Biochemist: How does a binder grip a site where greasy aromatic side chains lie among polar groups that are costly to strip of water? That is the problem posed by this diamine N-acetyltransferase from an Anaerolineae bacterium. Our binder is a nanobody, numbered sequentially along its chain.

Target: MALNLGDLYTGAHVKLTAPRAEDRESLARWSHDAEFQRLLFMNFVRPQPPDFFQLPKEEDNLKYIVFHLRTVSEEKFIGFANLWGFNWSSQSCMLAIGIGEPDFRGRGYGTEGLDLLVSYAFRELNMHRVGLVVFAFNERALHVYERYGFVHEGRIREGNYRDGSYFDVIQMGILRPEWEHRSKNG

Starting binder: QVQLVESGGGLVQPGGSLRLSCAASGSISGFNSVGWYRQAPGEQRESVASMIGEFNIEYADSVKGRFTISRDNAKNTVALQMNSLKPEDTAVYYCHALTGVFGIFLEYWGQGTQVTVSS

Modelled complex:
Amino acid sequence: MALNLGDLYTGAHVKLTAPRAEDRESLARWSHDAEFQRLLFMNFVRPQPPDFFQLPKEEDNLKYIVFHLRTVSEEKFIGFANLWGFNWSSQSCMLAIGIGEPDFRGRGYGTEGLDLLVSYAFRELNMHRVGLVVFAFNERALHVYERYGFVHEGRIREGNYRDGSYFDVIQMGILRPEWEHRSKNG
Amino acid sequence: QVQLVESGGGLVQPGGSLRLSCAASGSISGFNSVGWYRQAPGEQRESVASMIGEFNIEYADSVKGRFTISRDNAKNTVALQMNSLKPEDTAVYYCHALTGVFGIFLEYWGQGTQVTVSS
Repeated sequence: MALNLGDLYTGAHVKLTAPRAEDRESLARWSHDAEFQRLLFMNFVRPQPPDFFQLPKEEDNLKYIVFHLRTVSEEKFIGFANLWGFNWSSQSCMLAIGIGEPDFRGRGYGTEGLDLLVSYAFRELNMHRVGLVVFAFNERALHVYERYGFVHEGRIREGNYRDGSYFDVIQMGILRPEWEHRSKNG
Repeated sequence: QVQLVESGGGLVQPGGSLRLSCAASGSISGFNSVGWYRQAPGEQRESVASMIGEFNIEYADSVKGRFTISRDNAKNTVALQMNSLKPEDTAVYYCHALTGVFGIFLEYWGQGTQVTVSS
């Protein structure tokens, strides 16, 4: 079969790129957005200085793979997309993705970034399965994942505690055959 | 920031058992993964057992069937039950946690607890 010539890193409006040192300023700014942090981070949140955010170490490249999302048109750093939790023998991993720039949220950039990230996991890394966790109260992200083709696989009751209340955590996954079927139709 | 403290190490005869425990200052369920690594003198640190997310558990081939990782949410601890211990299991055992912050993954390590299996 011929090699798939579709661009691995670049979509219509957003692309997967390597982290850059200057990105730390944006990451620090996003860390001051508590609402954003609480949608994505399971443990307690706090503002962080730029020096807190270090580039990925070469020795960790098989433990997690980090991409920074940039716009195609202006090379603007707008979000992150990473793979973690690799089980190489079972060909499975987890993902995390977020749009940190407020003006770029809810406008399709996250969905496009998700497609690039999931496609990378299946095409380049030969994964069989990609999983994720998302808070039950994060309805926007749930809908994005469901529409993409992620399947609900579990609900961790009261897995997160914030503001005196416990919240459930939803587990989802997508399998390679499901992704292949989706890609042929899309 | 996050602190991990191991306990339960010691000296044991071959074939014996030990139970390691790791206490965390943050919620155990809040990490992307938690688990155990070990390092024998002169060797590289190696993964022993990990809980990845809430349902995925991995073991090193050398410990499968003998070691069991578990979580106790009431005590906010992760435990490693080690049965049928062998001299080759002698090492310092480290609690490990992985957490993500905006696409940057941070690792947290305990100070380690010595396990010695005398032959």

Structural biologist: All the structures and binding outcomes here are computed, and none has been checked by experiment. Each variant is compared with the parent, the best design so far.

Biochemist: Binder Gly30 in CDR1 grazes target Met42 and Asn43, and Ile104 in CDR3 rests on target Phe53 and Gln54. Would p.Gly30Glu with p.Ile104Leu be preferred over the parent?

Structural biologist: No, the parent is predicted to bind better. The variant has no reliable placement on the target, so contacts cannot say which edit is responsible.

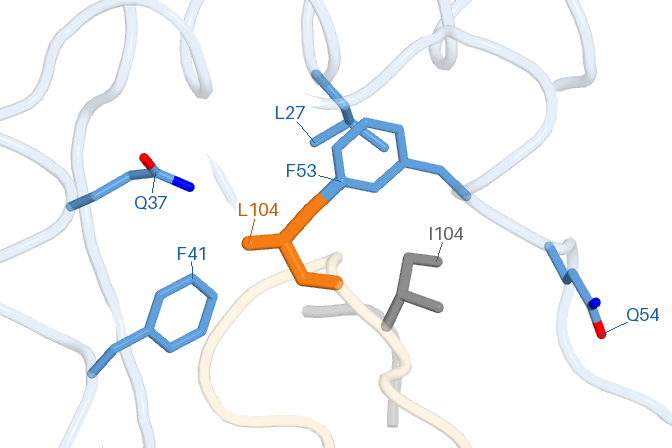
The binder edit p.Ile104Leu near target Phe53 and Gln54, with the old side chain gray, the new one orange and target residues blue. Here and below, any dashes link polar atoms that lie close in one sampled model; the text goes by what most predictions agree on, which may be fewer bonds.

Biochemist: In CDR3, Thr99 brushes target Phe41, and Phe102 sits in a pocket lined by target Trp30, Phe36, Phe53 and Phe80. Do p.Thr99Glu and p.Phe102Leu damage binding?

Structural biologist: They don't; predicted binding improves, and this becomes the parent. Glu99 packs against target Phe41 and hydrogen-bonds to Asn43. Leu102 keeps those aromatic neighbours, trading target Gln37 and Leu40 for Leu27. Either the hydrogen bond or a better pocket fit could explain the gain.

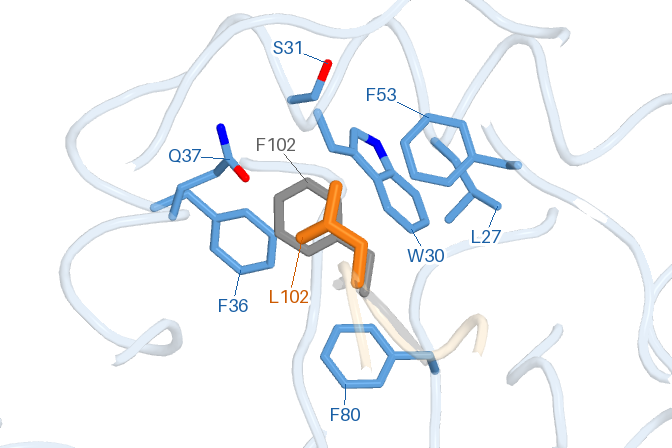
The edit p.Phe102Leu among target Leu27, Trp30, Phe36, Phe53 and Phe80.

Biochemist: With Leu102 in that pocket and binder Tyr108 just reaching target Phe52, is p.Leu102Asn with p.Tyr108Arg harmful or helpful?

Structural biologist: Very harmful, by prediction, and no convincing complex emerges. Burying an amide among hydrophobic rings is probably costly, though Arg108 may contribute.

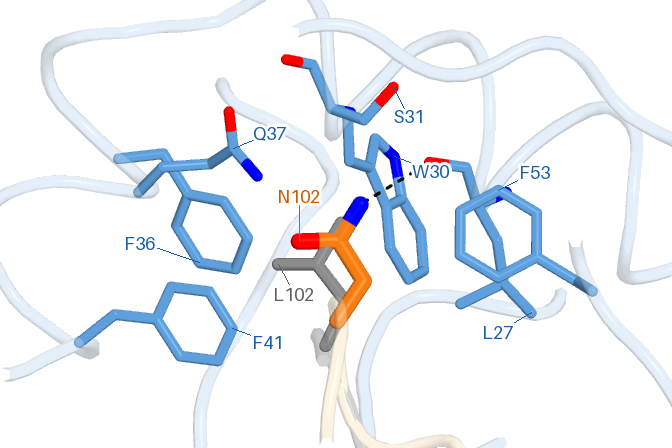
The edit p.Leu102Asn beside target Trp30, Phe36 and Phe53.

Biochemist: Glu54 in CDR2 skims target Ile156 and Gln171, while Leu98 in CDR3 lies against target Tyr64. What follows from p.Glu54Asp with p.Leu98Lys?

Structural biologist: Modelled binding becomes much weaker, and the placement is uncertain. Lysine brings charge to a hydrophobic contact, a plausible cost, but I cannot separate it from the shortened acid.

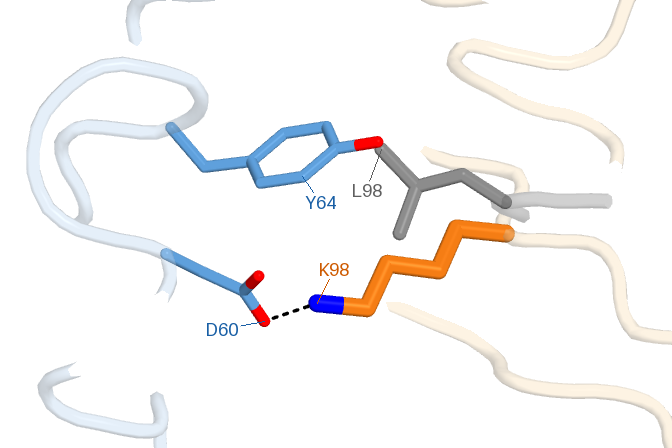
The edit p.Leu98Lys near target Asp60 and Tyr64.

Biochemist: Gly100 in CDR3 hardly meets target Phe41. Would p.Gly100Met be preferred?

Structural biologist: Yes, it is predicted to bind better and is carried forward. Met100 packs against the target's strand residues Asn82 and Ala96, probably filling space that glycine leaves empty. The binder's Gly103 backbone also gains a hydrogen bond to target Asn82.

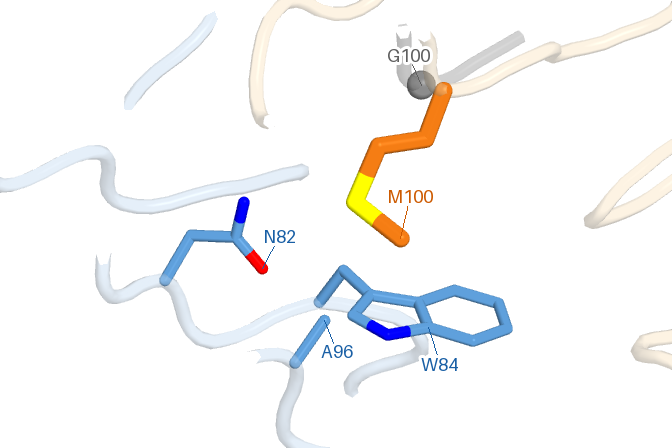
The edit p.Gly100Met beside target Asn82, Trp84 and Ala96.

Biochemist: Asn32 in CDR1 leans on target Trp84. Does p.Asn32Ala damage binding?

Structural biologist: It doesn't; computed binding is stable, and the parent stays. Alanine still touches Trp84, suggesting that the amide adds little.

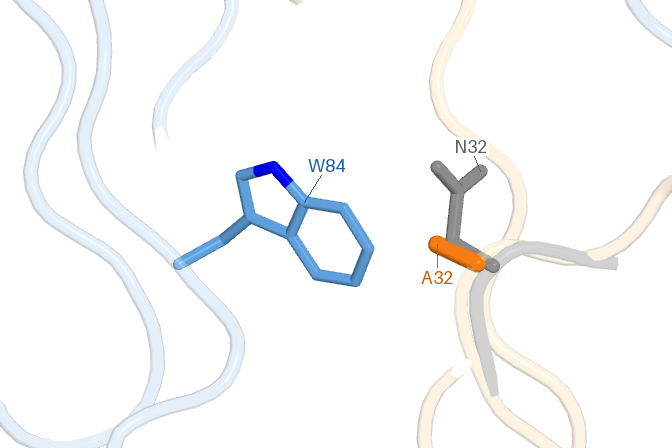
The edit p.Asn32Ala against target Trp84.

Biochemist: Phe105 in CDR3 spans target Tyr64, Val66, Asn82 and Trp84. Is p.Phe105His harmful or helpful?

Structural biologist: Severely harmful in the model. Of those partners, histidine keeps only Tyr64. Its smaller, more polar ring seems unable to cover this largely hydrophobic patch.

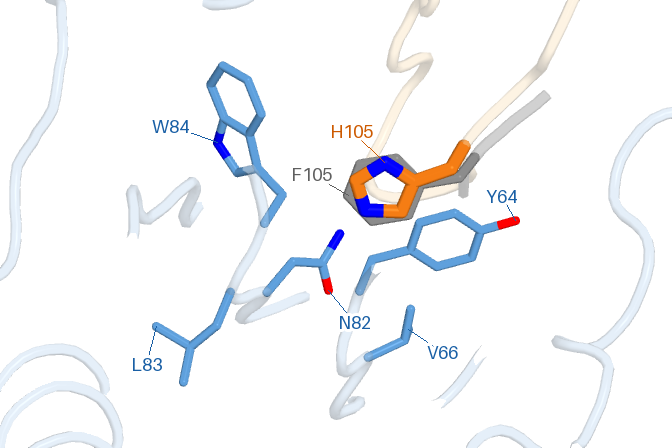
The edit p.Phe105His near target Tyr64, Val66, Asn82 and Trp84.

Biochemist: Asn56 in CDR2 has no consistent partner, and binder Ile104 now touches target Leu27 and Phe53. What consequence does p.Asn56Arg with p.Ile104Leu have?

Structural biologist: Predicted binding becomes stronger, giving a new parent. Arg56 reaches the backbone of target Gly85 with a hydrogen bond, and Leu104 packs against target Phe52 and Phe53. Either could help. Since Leu104 also appears in the losing pair with Glu30, that glutamate now looks the likelier culprit there.

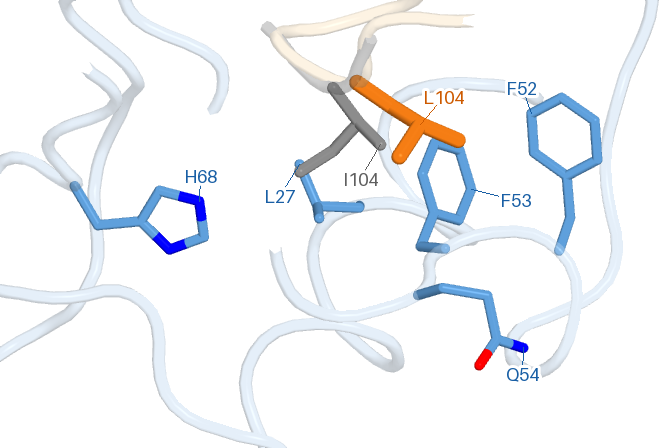
The edit p.Ile104Leu beside target Leu27, Phe52 and Phe53.

Biochemist: Binder Leu98 touches target Tyr64 and Trp84, sharing the patch with Phe105. Would p.Leu98Trp with p.Phe105Ile be preferred?

Structural biologist: No, the parent is expected to bind far better. Trp98 keeps both partners, but Ile105 holds only Tyr64. The resemblance to histidine suggests that position 105 needs reach as well as hydrophobicity, although the bulky Trp98 may share the blame.

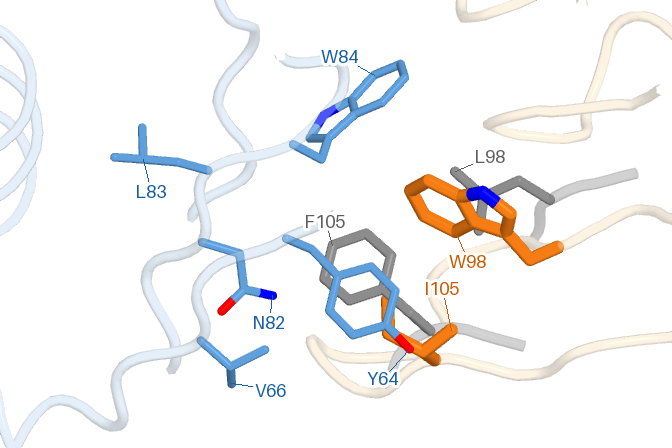
The edits p.Leu98Trp and p.Phe105Ile near target Tyr64, Val66 and Trp84.

Biochemist: Phe55 in CDR2 covers target Gly154, Arg155, Ile156 and Gln171, and Leu106 in CDR3 touches target Phe52. Do p.Phe55Val and p.Leu106Pro damage binding?

Structural biologist: They don't; predicted binding holds, and we keep the parent. Pro106 still meets Phe52, while Val55 loses steady contact. That patch may contribute little, or new contacts from binder Arg56 to target Phe86 and Asn87 may compensate.

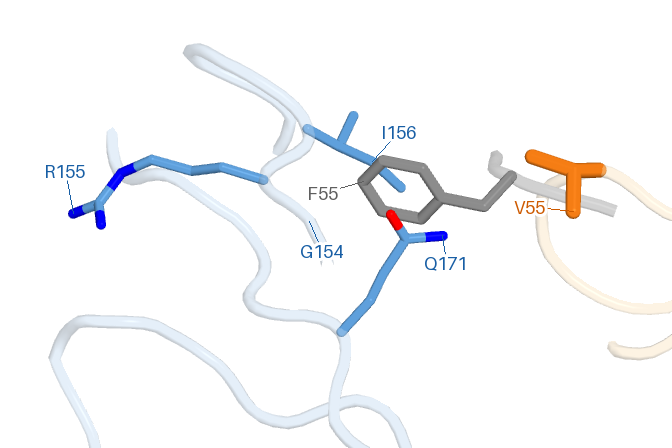
The edit p.Phe55Val near target Gly154, Arg155, Ile156 and Gln171.

Biochemist: Binder Glu99 hydrogen-bonds to target Asn43. Glu107 in CDR3 forms a salt bridge with target Lys63 and a hydrogen bond with Tyr64, close to the like charge of Asp60. Is p.Glu99Leu with p.Glu107Asp harmful or helpful?

Structural biologist: Neither; the prediction is roughly neutral, so the parent stands. Leu99 packs against target Phe41, and Asp107 keeps the Tyr64 bond without the salt bridge. Neither lost interaction appears essential.

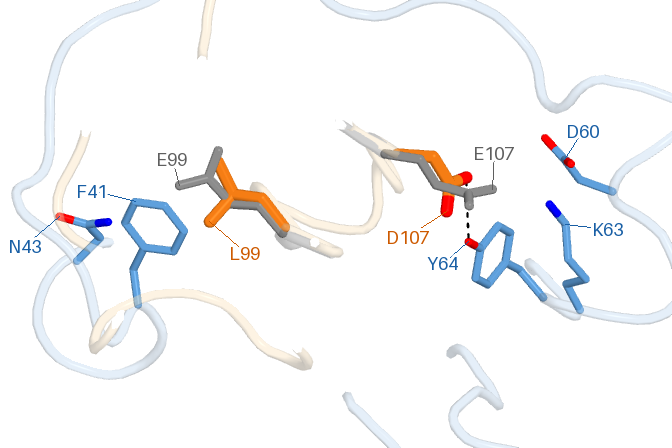
The edits p.Glu99Leu and p.Glu107Asp near target Phe41, Asn43, Lys63 and Tyr64.

Biochemist: From those same glutamates, what follows from p.Glu99Arg with p.Glu107Tyr?

Structural biologist: Modelled binding becomes far weaker, with no trustworthy arrangement of the complex. Both side chains grow and both negative charges vanish, one turning positive. Crowding or electrostatics could be responsible, at either position.

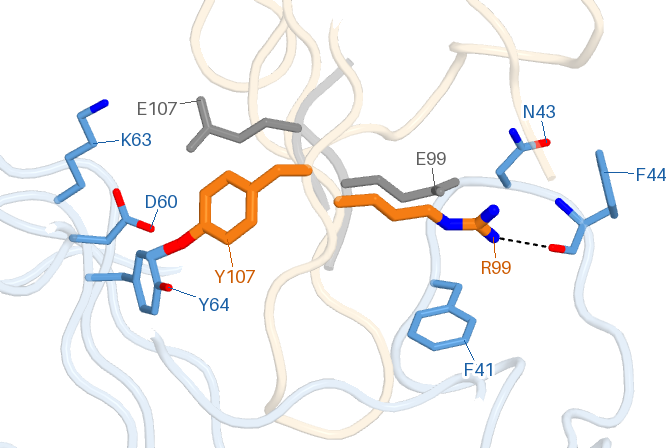
The edits p.Glu99Arg and p.Glu107Tyr near target Phe41, Asn43, Asp60, Lys63 and Tyr64.

Biochemist: Binder Leu102 remains among the pocket's aromatics, now including target Phe41. Would p.Leu102Arg be preferred?

Structural biologist: No, the parent is predicted to bind far better, and the variant finds no dependable position. This lone edit suggests that the pocket cannot accommodate a long, charged side chain.

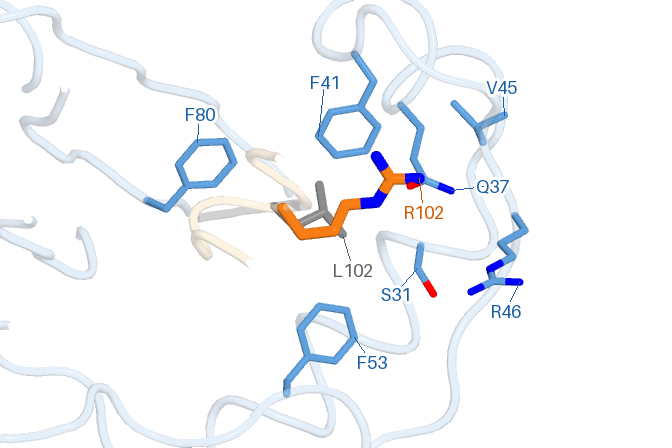
The edit p.Leu102Arg, laid onto the parent's pose, near target Ser31, Gln37, Phe41, Phe53 and Phe80.

Biochemist: Starting again from leucine in that pocket, does p.Leu102Trp damage binding?

Structural biologist: It does; predicted binding suffers badly. Tryptophan touches most of the same target residues, adding Gln37 but losing Phe80, and binder Leu104 loses target Phe52. Since phenylalanine fits here, I infer that the double ring is too bulky and disturbs the loop.

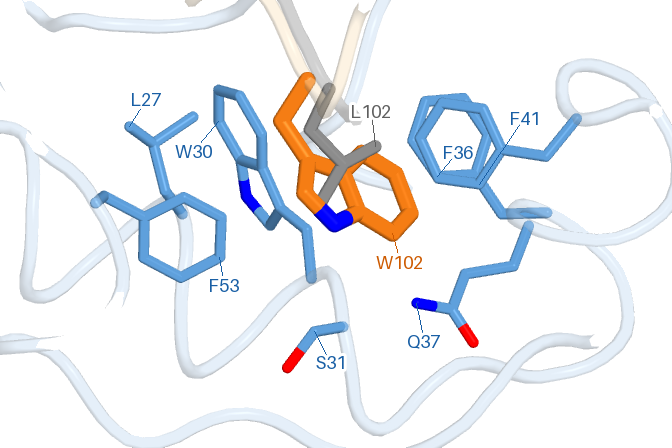
The edit p.Leu102Trp among target Trp30, Phe36, Gln37, Phe41 and Phe53.

Biochemist: Binder Phe55 lies across target Gly154 to Ile156 and Gln171, and Leu104 against target Phe52 and Phe53. Is p.Phe55Tyr with p.Leu104Ile harmful or helpful?

Structural biologist: Neither, by prediction, so the parent is unchanged. Tyr55 shifts to target Met94 and Val133 while keeping Gln171, and Ile104 exchanges Phe52 for Leu27. Both positions seem tolerant, which hints that Arg56 drives the earlier paired gain.

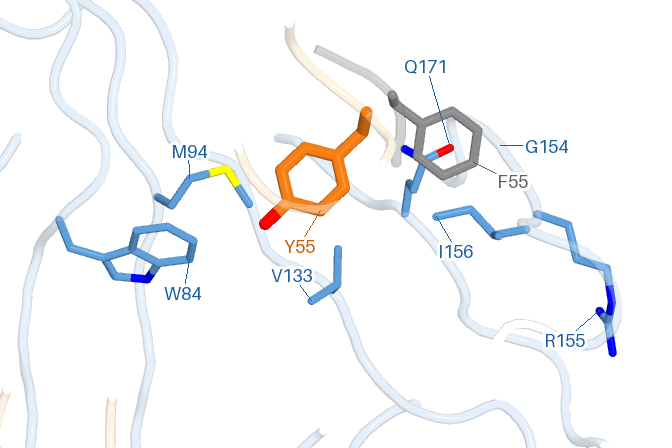
The edit p.Phe55Tyr near target Met94, Val133, Ile156 and Gln171.

Biochemist: Glu58 in CDR2 hydrogen-bonds to target Asn87. What consequence does p.Glu58Phe have?

Structural biologist: Essentially none; computed binding is unchanged, and the parent stays. Phe58 packs against Asn87, while binder Arg56 loses its bond to target Gly85. The new packing may offset the lost polar contacts.

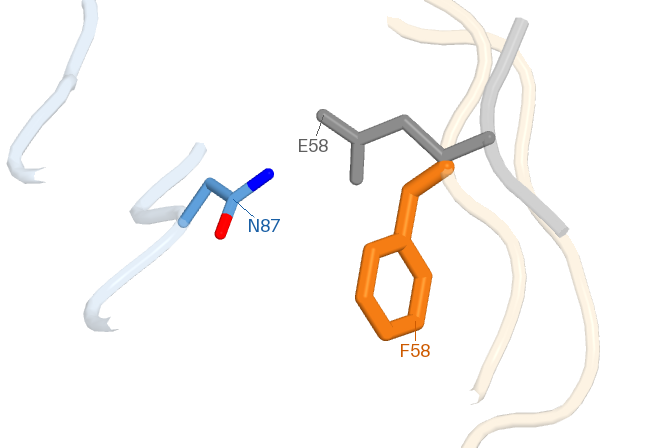
The edit p.Glu58Phe beside target Asn87.

Biochemist: Binder Glu54 rests on target Ile156. Would p.Glu54Gln be preferred?

Structural biologist: Yes, it is predicted to bind better and becomes the parent. Gln54 keeps that contact, binder Phe55 gains target Val133, and the backbone of binder Ser27 bonds to target Asn43. A neutral amide is probably cheaper than a carboxylate to hold against a hydrophobic side chain.

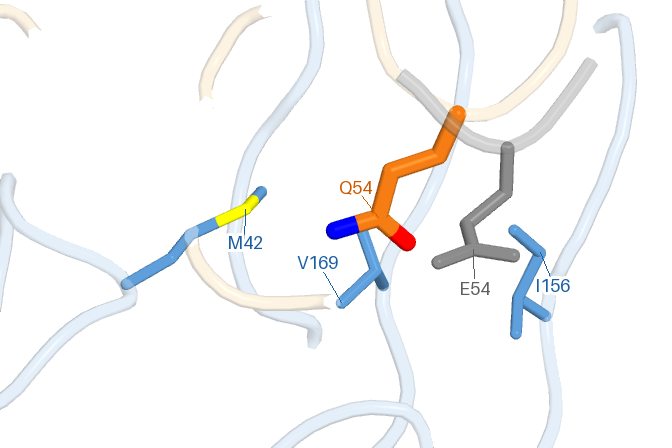
The edit p.Glu54Gln near target Met42, Ile156 and Val169.

Biochemist: Which design is best overall?

Structural biologist: That one, which carries p.Glu54Gln, p.Asn56Arg, p.Thr99Glu, p.Gly100Met, p.Phe102Leu and p.Ile104Leu. It is predicted to bind far better than the starting design, with a confidently modelled interface.

Final binder: QVQLVESGGGLVQPGGSLRLSCAASGSISGFNSVGWYRQAPGEQRESVASMIGQFRIEYADSVKGRFTISRDNAKNTVALQMNSLKPEDTAVYYCHALEMVLGLFLEYWGQGTQVTVSS

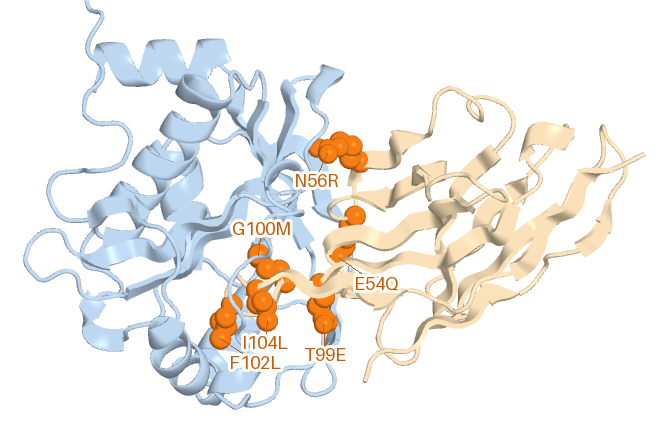
The whole final complex, with the target pale blue, the binder pale orange and side chains that differ from the start as orange spheres.

Biochemist: So what does this target want from a binder?

Structural biologist: The predictions favor an interface carried by a hydrophobic CDR3. Binder position 102 suits a moderately sized nonpolar side chain, such as leucine, in the pocket around target Trp30, Phe36, Phe53 and Phe80. Position 105 suits phenylalanine across target Tyr64 to Trp84, and position 100 methionine against target Ala96. In CDR2, they favor neutral glutamine at 54 and, less certainly, arginine at 56 reaching the target backbone. Binder positions 32, 55, 58, 104 and 106 tolerate the substitutions tried.

They argue against charge or excess bulk at 102 and histidine at 105. Isoleucine at 105, lysine or tryptophan at 98, asparagine at 102, glutamate at 30, and arginine at 99 with tyrosine at 107 also look risky, though that evidence comes only from paired edits.